The binder covered a face of β-strands on the C-terminal cupin domain of a type II phosphomannose isomerase from the DPANN group. This surface mixed aromatic and aliphatic side chains with polar and charged ones. All structures and binding effects described here were computed, and none was measured in a laboratory.

Target sequence: MKKKVVNKPWGFEEQFTLNEISSVKILYVKPGRKLSLQKHKNRSEFWKVLESVKVWIGNKKIEAIKGDEFMIKKGQLHRLEGLKKTGSVLEISFGKFDENDIERIEDDYGRVK

Starting binder, a 75-residue minibinder: QSERYNKEYKAKLAAMNDAELDREAEAIARAPFEFVKNPEDFAGEFGMTEAEYRAFVKRQVLGALRVLREEGRQQ

Modelled complex:
């Protein structure tokens, strides 16, 4: 298996699989940086925390630690935010990726429609 | 560059033999389905049985863990 590293404004991803059926990635969030607050109708995600990170799911905000697990259901608002050090999660995504399915509510990087 | 992160987890994986790594992959791949009321609905979206879909997800996770284990063995 080959991985691909993709840089993002908030950190980077290690993409181990990219598939219409499922994908496995590790997301790395730099200190103080936030992913967009977003939801998608046709994709759900599972996060296993590898390094401490702040997790936003629905109306909950949790400073998560190694080993914590979260399921993001279709249509559910979610975001990762870096704490004092680079945080990371292993992500399994389920369902077809479609950029048009992503609704960004808040984005520090100007990607909101 | 990404090899510098998750050192503790990579060290844990680096100490695992193949059977232990398989069990770790199984545990990670199974966890999402504990949150789903109707796991057959996931599989049905892709024309798969539940067993086929779970096996597919586990294979993807195991592949990722093999990469991370090798990185841990090299650090």
């Amino acid at each position: 298996m080959k991985k691909k590293v993709v840089n993002k404004p908030w950190g980077f991803e290690e993409q181990f699989t990219l598939n219409e059926i499922s994908s496995v990635k590790i997301l790395y969030v730099k200190p103080g940086r936030k992913l967009s607050l977003q939801k998608h109708k046709n994709r759900s995600e599972f996060w296993k925390v590898l390094e401490s990170v702040k997790v936003w799911i629905g109306n909950k905000k949790i400073e998560a630690i190694k080993g914590d697990e979260f399921m993001i259901k279709k249509g559910q608002l979610h975001r990762l935010e870096g704490l004092k050090k680079t945080g990371s999660v292993l992500e399994i995504s389920f369902g077809k990726f479609d950029e048009n399915d992503i609704e960004r509510i808040e984005d520090d990087y100007g990607r909101v429609k | 560059q990404s090899e510098r992160y998750n050192k503790e987890y990579k060290a844990k994986l680096a100490a695992m033999n193949d059977a232990e790594l398989d069990r770790e992959a199984e545990a990670i791949a199974r966890a999402p389905f504990e949150f789903v009321k109707n796991p057959e609905d996931f599989a049905g979206e892709f024309g798969m049985t539940e067993a086929e879909y779970r096996a597919f997800v586990k294979r993807q996770v195991l592949g990722a863990l093999r990469v991370l284990r090798e990185e841990g063995r090299q650090q």

## Step 1: E26->D

Binder E26, in helix 2, had no steady contact with the target. Shortening it to aspartate was computed to be favorable, and the variant became the incumbent, the best design so far. D26 made no steady contact either, but binder I28, F35 and F42 gained packing against target L90, E69 and G95, respectively. The benefit was probably indirect.

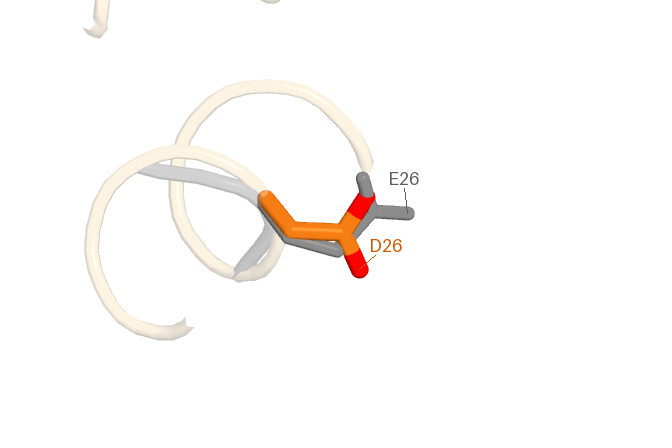
E26->D, with the old side chain gray and the new one orange; target residues, blue in these close-ups, are too distant to appear here. In every panel, a dashed line is a polar contact in that particular model; some don't hold up in repeat predictions, and the text doesn't count them.

## Step 2: P32->M

Binder P32, in helix 2, rested against target F46 and F94. Methionine left the modelled interface about as good, so the incumbent stayed. M32 also reached target I92, but binder Y53 and V57 lost touch with target F94, suggesting that packing was merely redistributed.

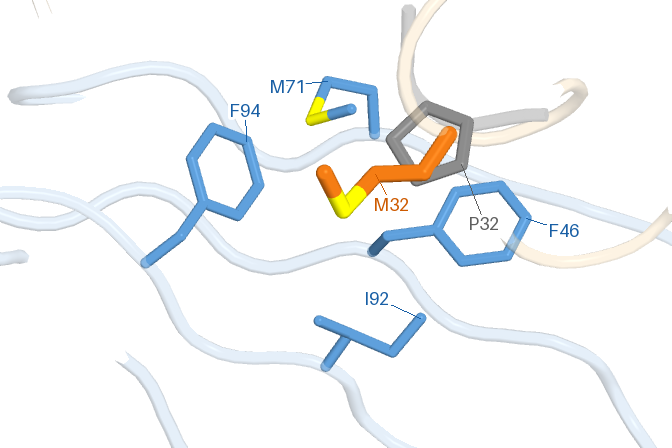
P32->M beside target F46, M71, I92 and F94.

## Step 3: A64->D

Binder A64, in helix 4, packed against target F16. Aspartate brought a large predicted loss and was discarded. The variant could not be placed on the target with confidence. Pressing a carboxylate against an aromatic ring probably cost it water without supplying a polar partner.

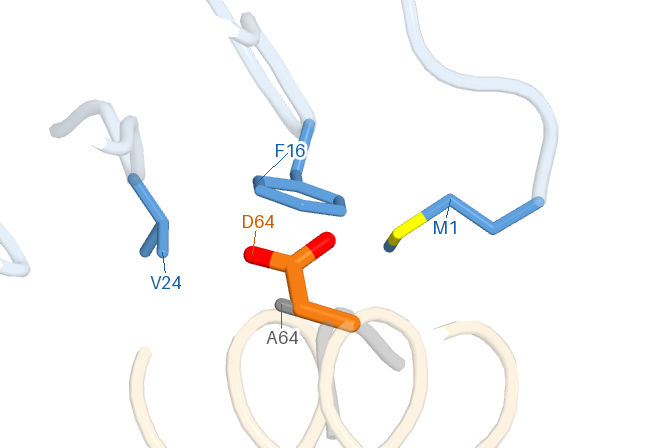
A64->D laid onto the earlier design's pose, near target M1, F16 and V24.

## Step 4: P32->Y

Tyrosine next replaced the binder proline lying against target F46 and F94. The modelled interface deteriorated sharply, and proline stayed. Y32 added contacts with target M71 and I92, but binder E45 lost its salt bridge to target K74, and binder Q60 its hydrogen bond to target S22. A rigid ring may have pried the surfaces apart where flexible methionine could adapt.

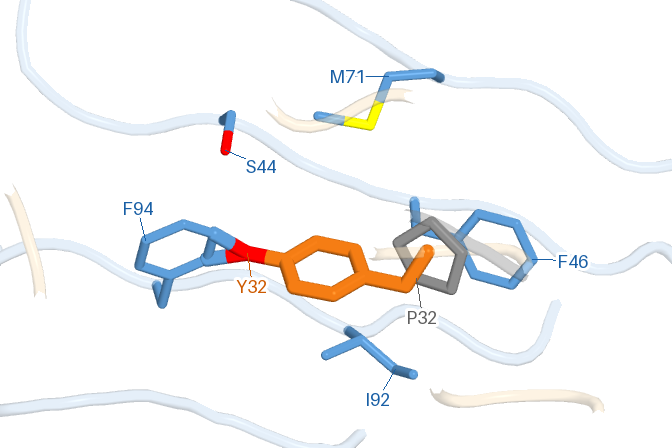
P32->Y among target S44, F46, M71, I92 and F94.

## Step 5: F35->L

Binder F35, in helix 2, touched target F46, E69 and M71. Leucine was predicted to stabilize the complex and was carried forward. L35 kept the hydrophobic partners and left the acidic E69, while binder F42 moved from target K74 and G95 toward M71. The smaller side chain may have let this nonpolar cluster settle more closely.

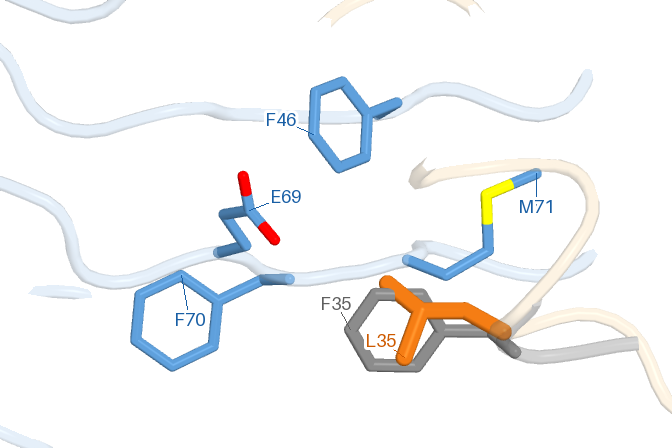
F35->L beside target F46, E69, F70 and M71.

## Step 6: Y53->L

Binder Y53, in helix 4, packed on target I21 and F94 and hydrogen-bonded to the I21 backbone. Leucine gave a predicted gain and joined the incumbent. L53 touched only target F94, which binder F46 now also reached, and distant binder Q1 engaged target N7 and F12. Nonpolar fit around F94 apparently mattered more than the hydrogen bond.

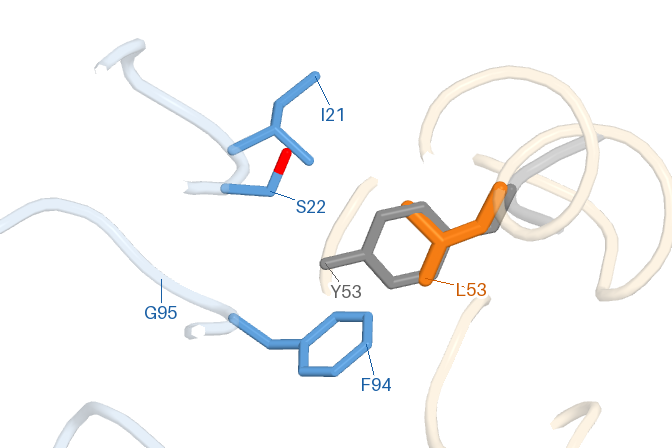
Y53->L near target I21, S22, F94 and G95.

## Step 7: P32->E

By now binder P32 contacted target F46, M71 and F94. Glutamate was computed to be strongly unfavorable and was dropped. E32 hydrogen-bonded to target S44 and the backbones of target F46 and F94, and packed against target E45, F46, I92 and F94. Those bonds probably could not repay the cost of burying a charge among mostly hydrophobic neighbors.

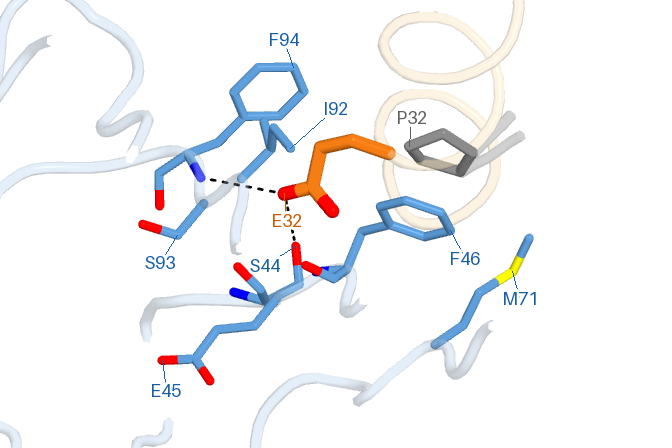
P32->E among target S44, E45, F46, M71, I92 and F94.

## Step 8: F56->M

Binder F56, in helix 4, lay against target N19 and I21. With methionine, predicted binding was essentially unchanged, and the incumbent stood. M56 retained only I21, while binder Q60 traded its hydrogen bond to target N19 for one to the target E20 backbone. The ring seemed dispensable.

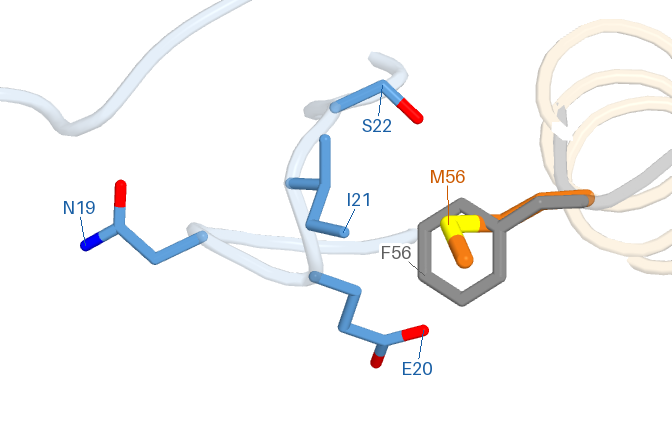
F56->M beside target N19, E20, I21 and S22.

## Step 9: Q60->G

Binder Q60, in helix 4, hydrogen-bonded to target T17, N19 and S22. Removing its side chain was computed to be neutral, and glutamine was kept. G60 only grazed target M1, T17 and V24. The lost bonds may have been worth little more than the bonds to water that they had replaced.

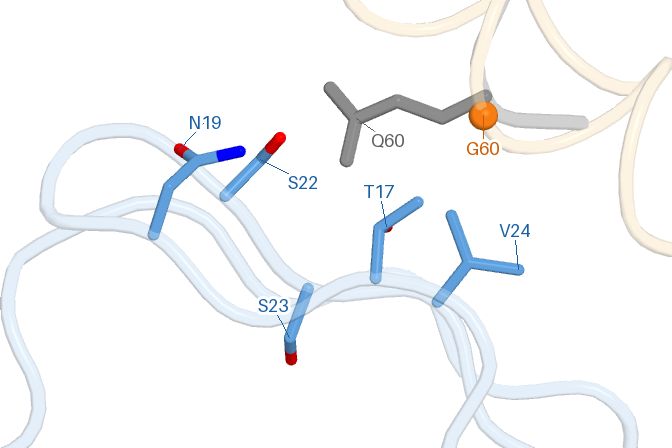
Q60->G near target T17, N19, S22, S23 and V24.

## Step 10: A31->Y

Binder A31, in helix 2, sat against target F46. Tyrosine was predicted to destabilize the complex severely and was rejected. Y31 kept that contact and reached target E69, but binder V36 and F42 came away from target M71, and binder L53 from target F94. The bulky ring probably acted as a wedge.

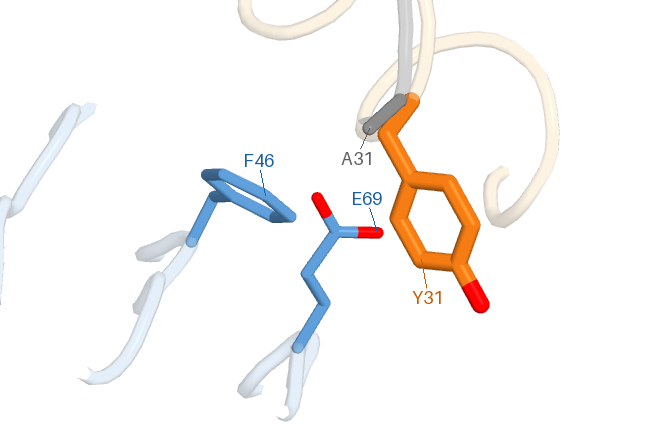
A31->Y beside target F46 and E69.

## Step 11: G63->L

Binder G63, in helix 4, scarcely met target M1. Leucine produced neither a predicted gain nor a loss, so glycine remained. L63 only brushed target M1 and T17, apparently finding no pocket to fill.

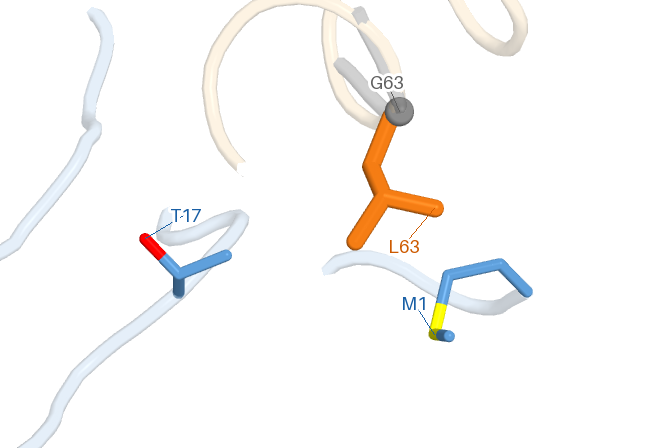
G63->L near target M1 and T17.

## Step 12: E45->D

Binder E45, in helix 3, formed a salt bridge with target K74. The modelled interface held level with aspartate, which was not adopted. D45 preserved the bridge, perhaps because the flexible lysine could accommodate either length.

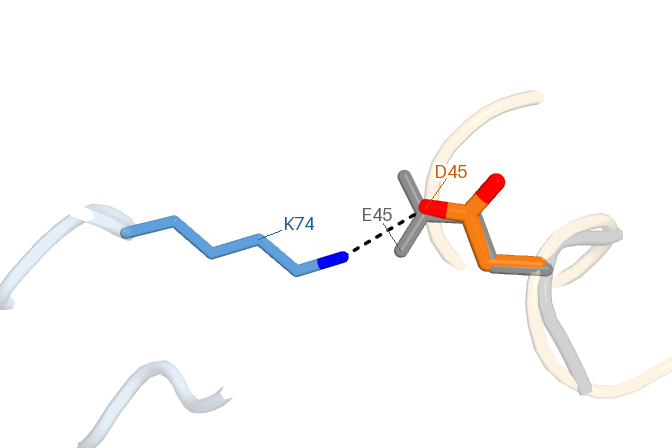
E45->D beside target K74.

## Step 13: F42->L

Binder F42, in helix 3, packed against target M71 and F94. Leucine made little predicted difference, leaving the incumbent in place. L42 kept only target F94, which binder F33 now also touched, possibly compensating for the lost M71 contact.

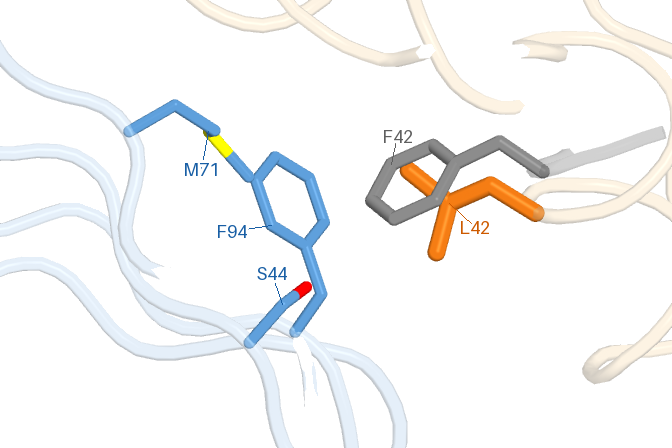
F42->L near target S44, M71 and F94.

## Step 14: F46->A

The binder's own F46, in helix 3, covered target I21, F94 and G95. Truncation to alanine was computed to be roughly neutral and was not retained. A46 made only a glancing contact with target I21, but binder M48 now packed there and may have stood in for the ring.

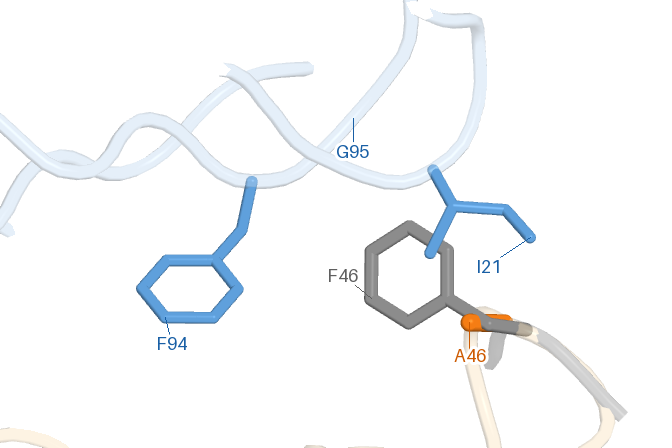
Binder F46->A near target I21, F94 and G95.

## Step 15: F56->Q

Glutamine took the place of binder F56, which had rested on target N19 and I21. Predicted binding hardly moved, and phenylalanine stayed. Q56 hydrogen-bonded to the target E20 backbone, while binder M48 picked up target I21. Together with the methionine result, this suggested a rim position open to polar and nonpolar residues alike.

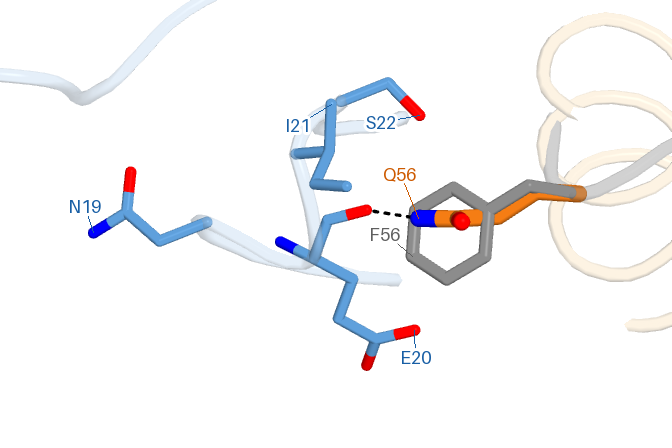
F56->Q beside target N19, E20, I21 and S22.

## Step 16: E8->D

Binder E8, in helix 1, paired with target K66. Aspartate had no appreciable effect on predicted stability, and the incumbent was unchanged. D8 maintained the salt bridge, while binder Q1 lost its contacts with target N7 and F12, suggesting that those contributed little.

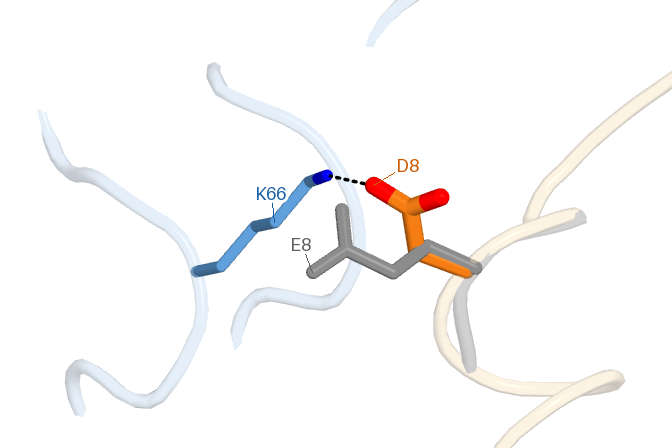
E8->D beside target K66.

## What the target wants

The best design overall carried E26->D/F35->L/Y53->L. It showed a large predicted gain over the start, and its interface was modelled with confidence.

Final binder: QSERYNKEYKAKLAAMNDAELDREADAIARAPFELVKNPEDFAGEFGMTEAELRAFVKRQVLGALRVLREEGRQQ

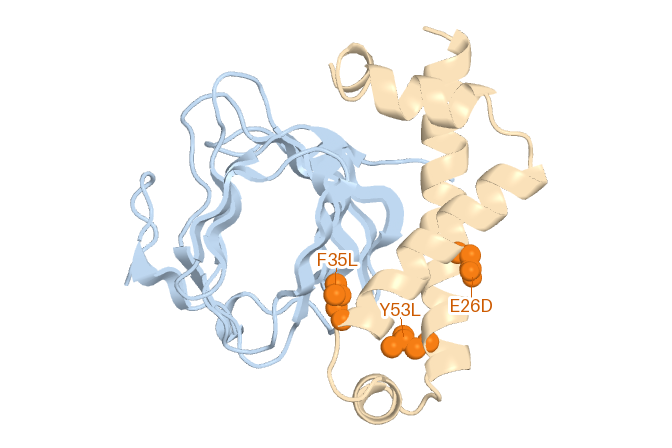
The final complex, with the target pale blue, the binder pale orange and the mutated side chains as orange spheres.

The predictions favored compact, nonpolar packing over the target's F46, M71, I92 and F94. On the binder, that meant alanine rather than tyrosine at 31, proline or methionine at 32, and leucine rather than an aromatic ring at 35 and 53. Against target F16, alanine at binder 64 was strongly preferred to aspartate. Away from direct contact, aspartate was favored at binder 26, for reasons that remained unclear.

Either acidic residue served at binder 8 and 45, opposite target K66 and K74. Binder 42, 46, 56, 60 and 63 tolerated the mutations tried, though only one at a time. Other contacts went untested, including the hydrogen bonds of binder S2 and N6 and the packing of binder V57, V61, V67 and L68.

Above all, the predictions favored avoiding acidic side chains at binder 32 and 64 and bulky rings at 31 and 32. Extra contacts or hydrogen bonds did not make up for an apparent mismatch in size or polarity.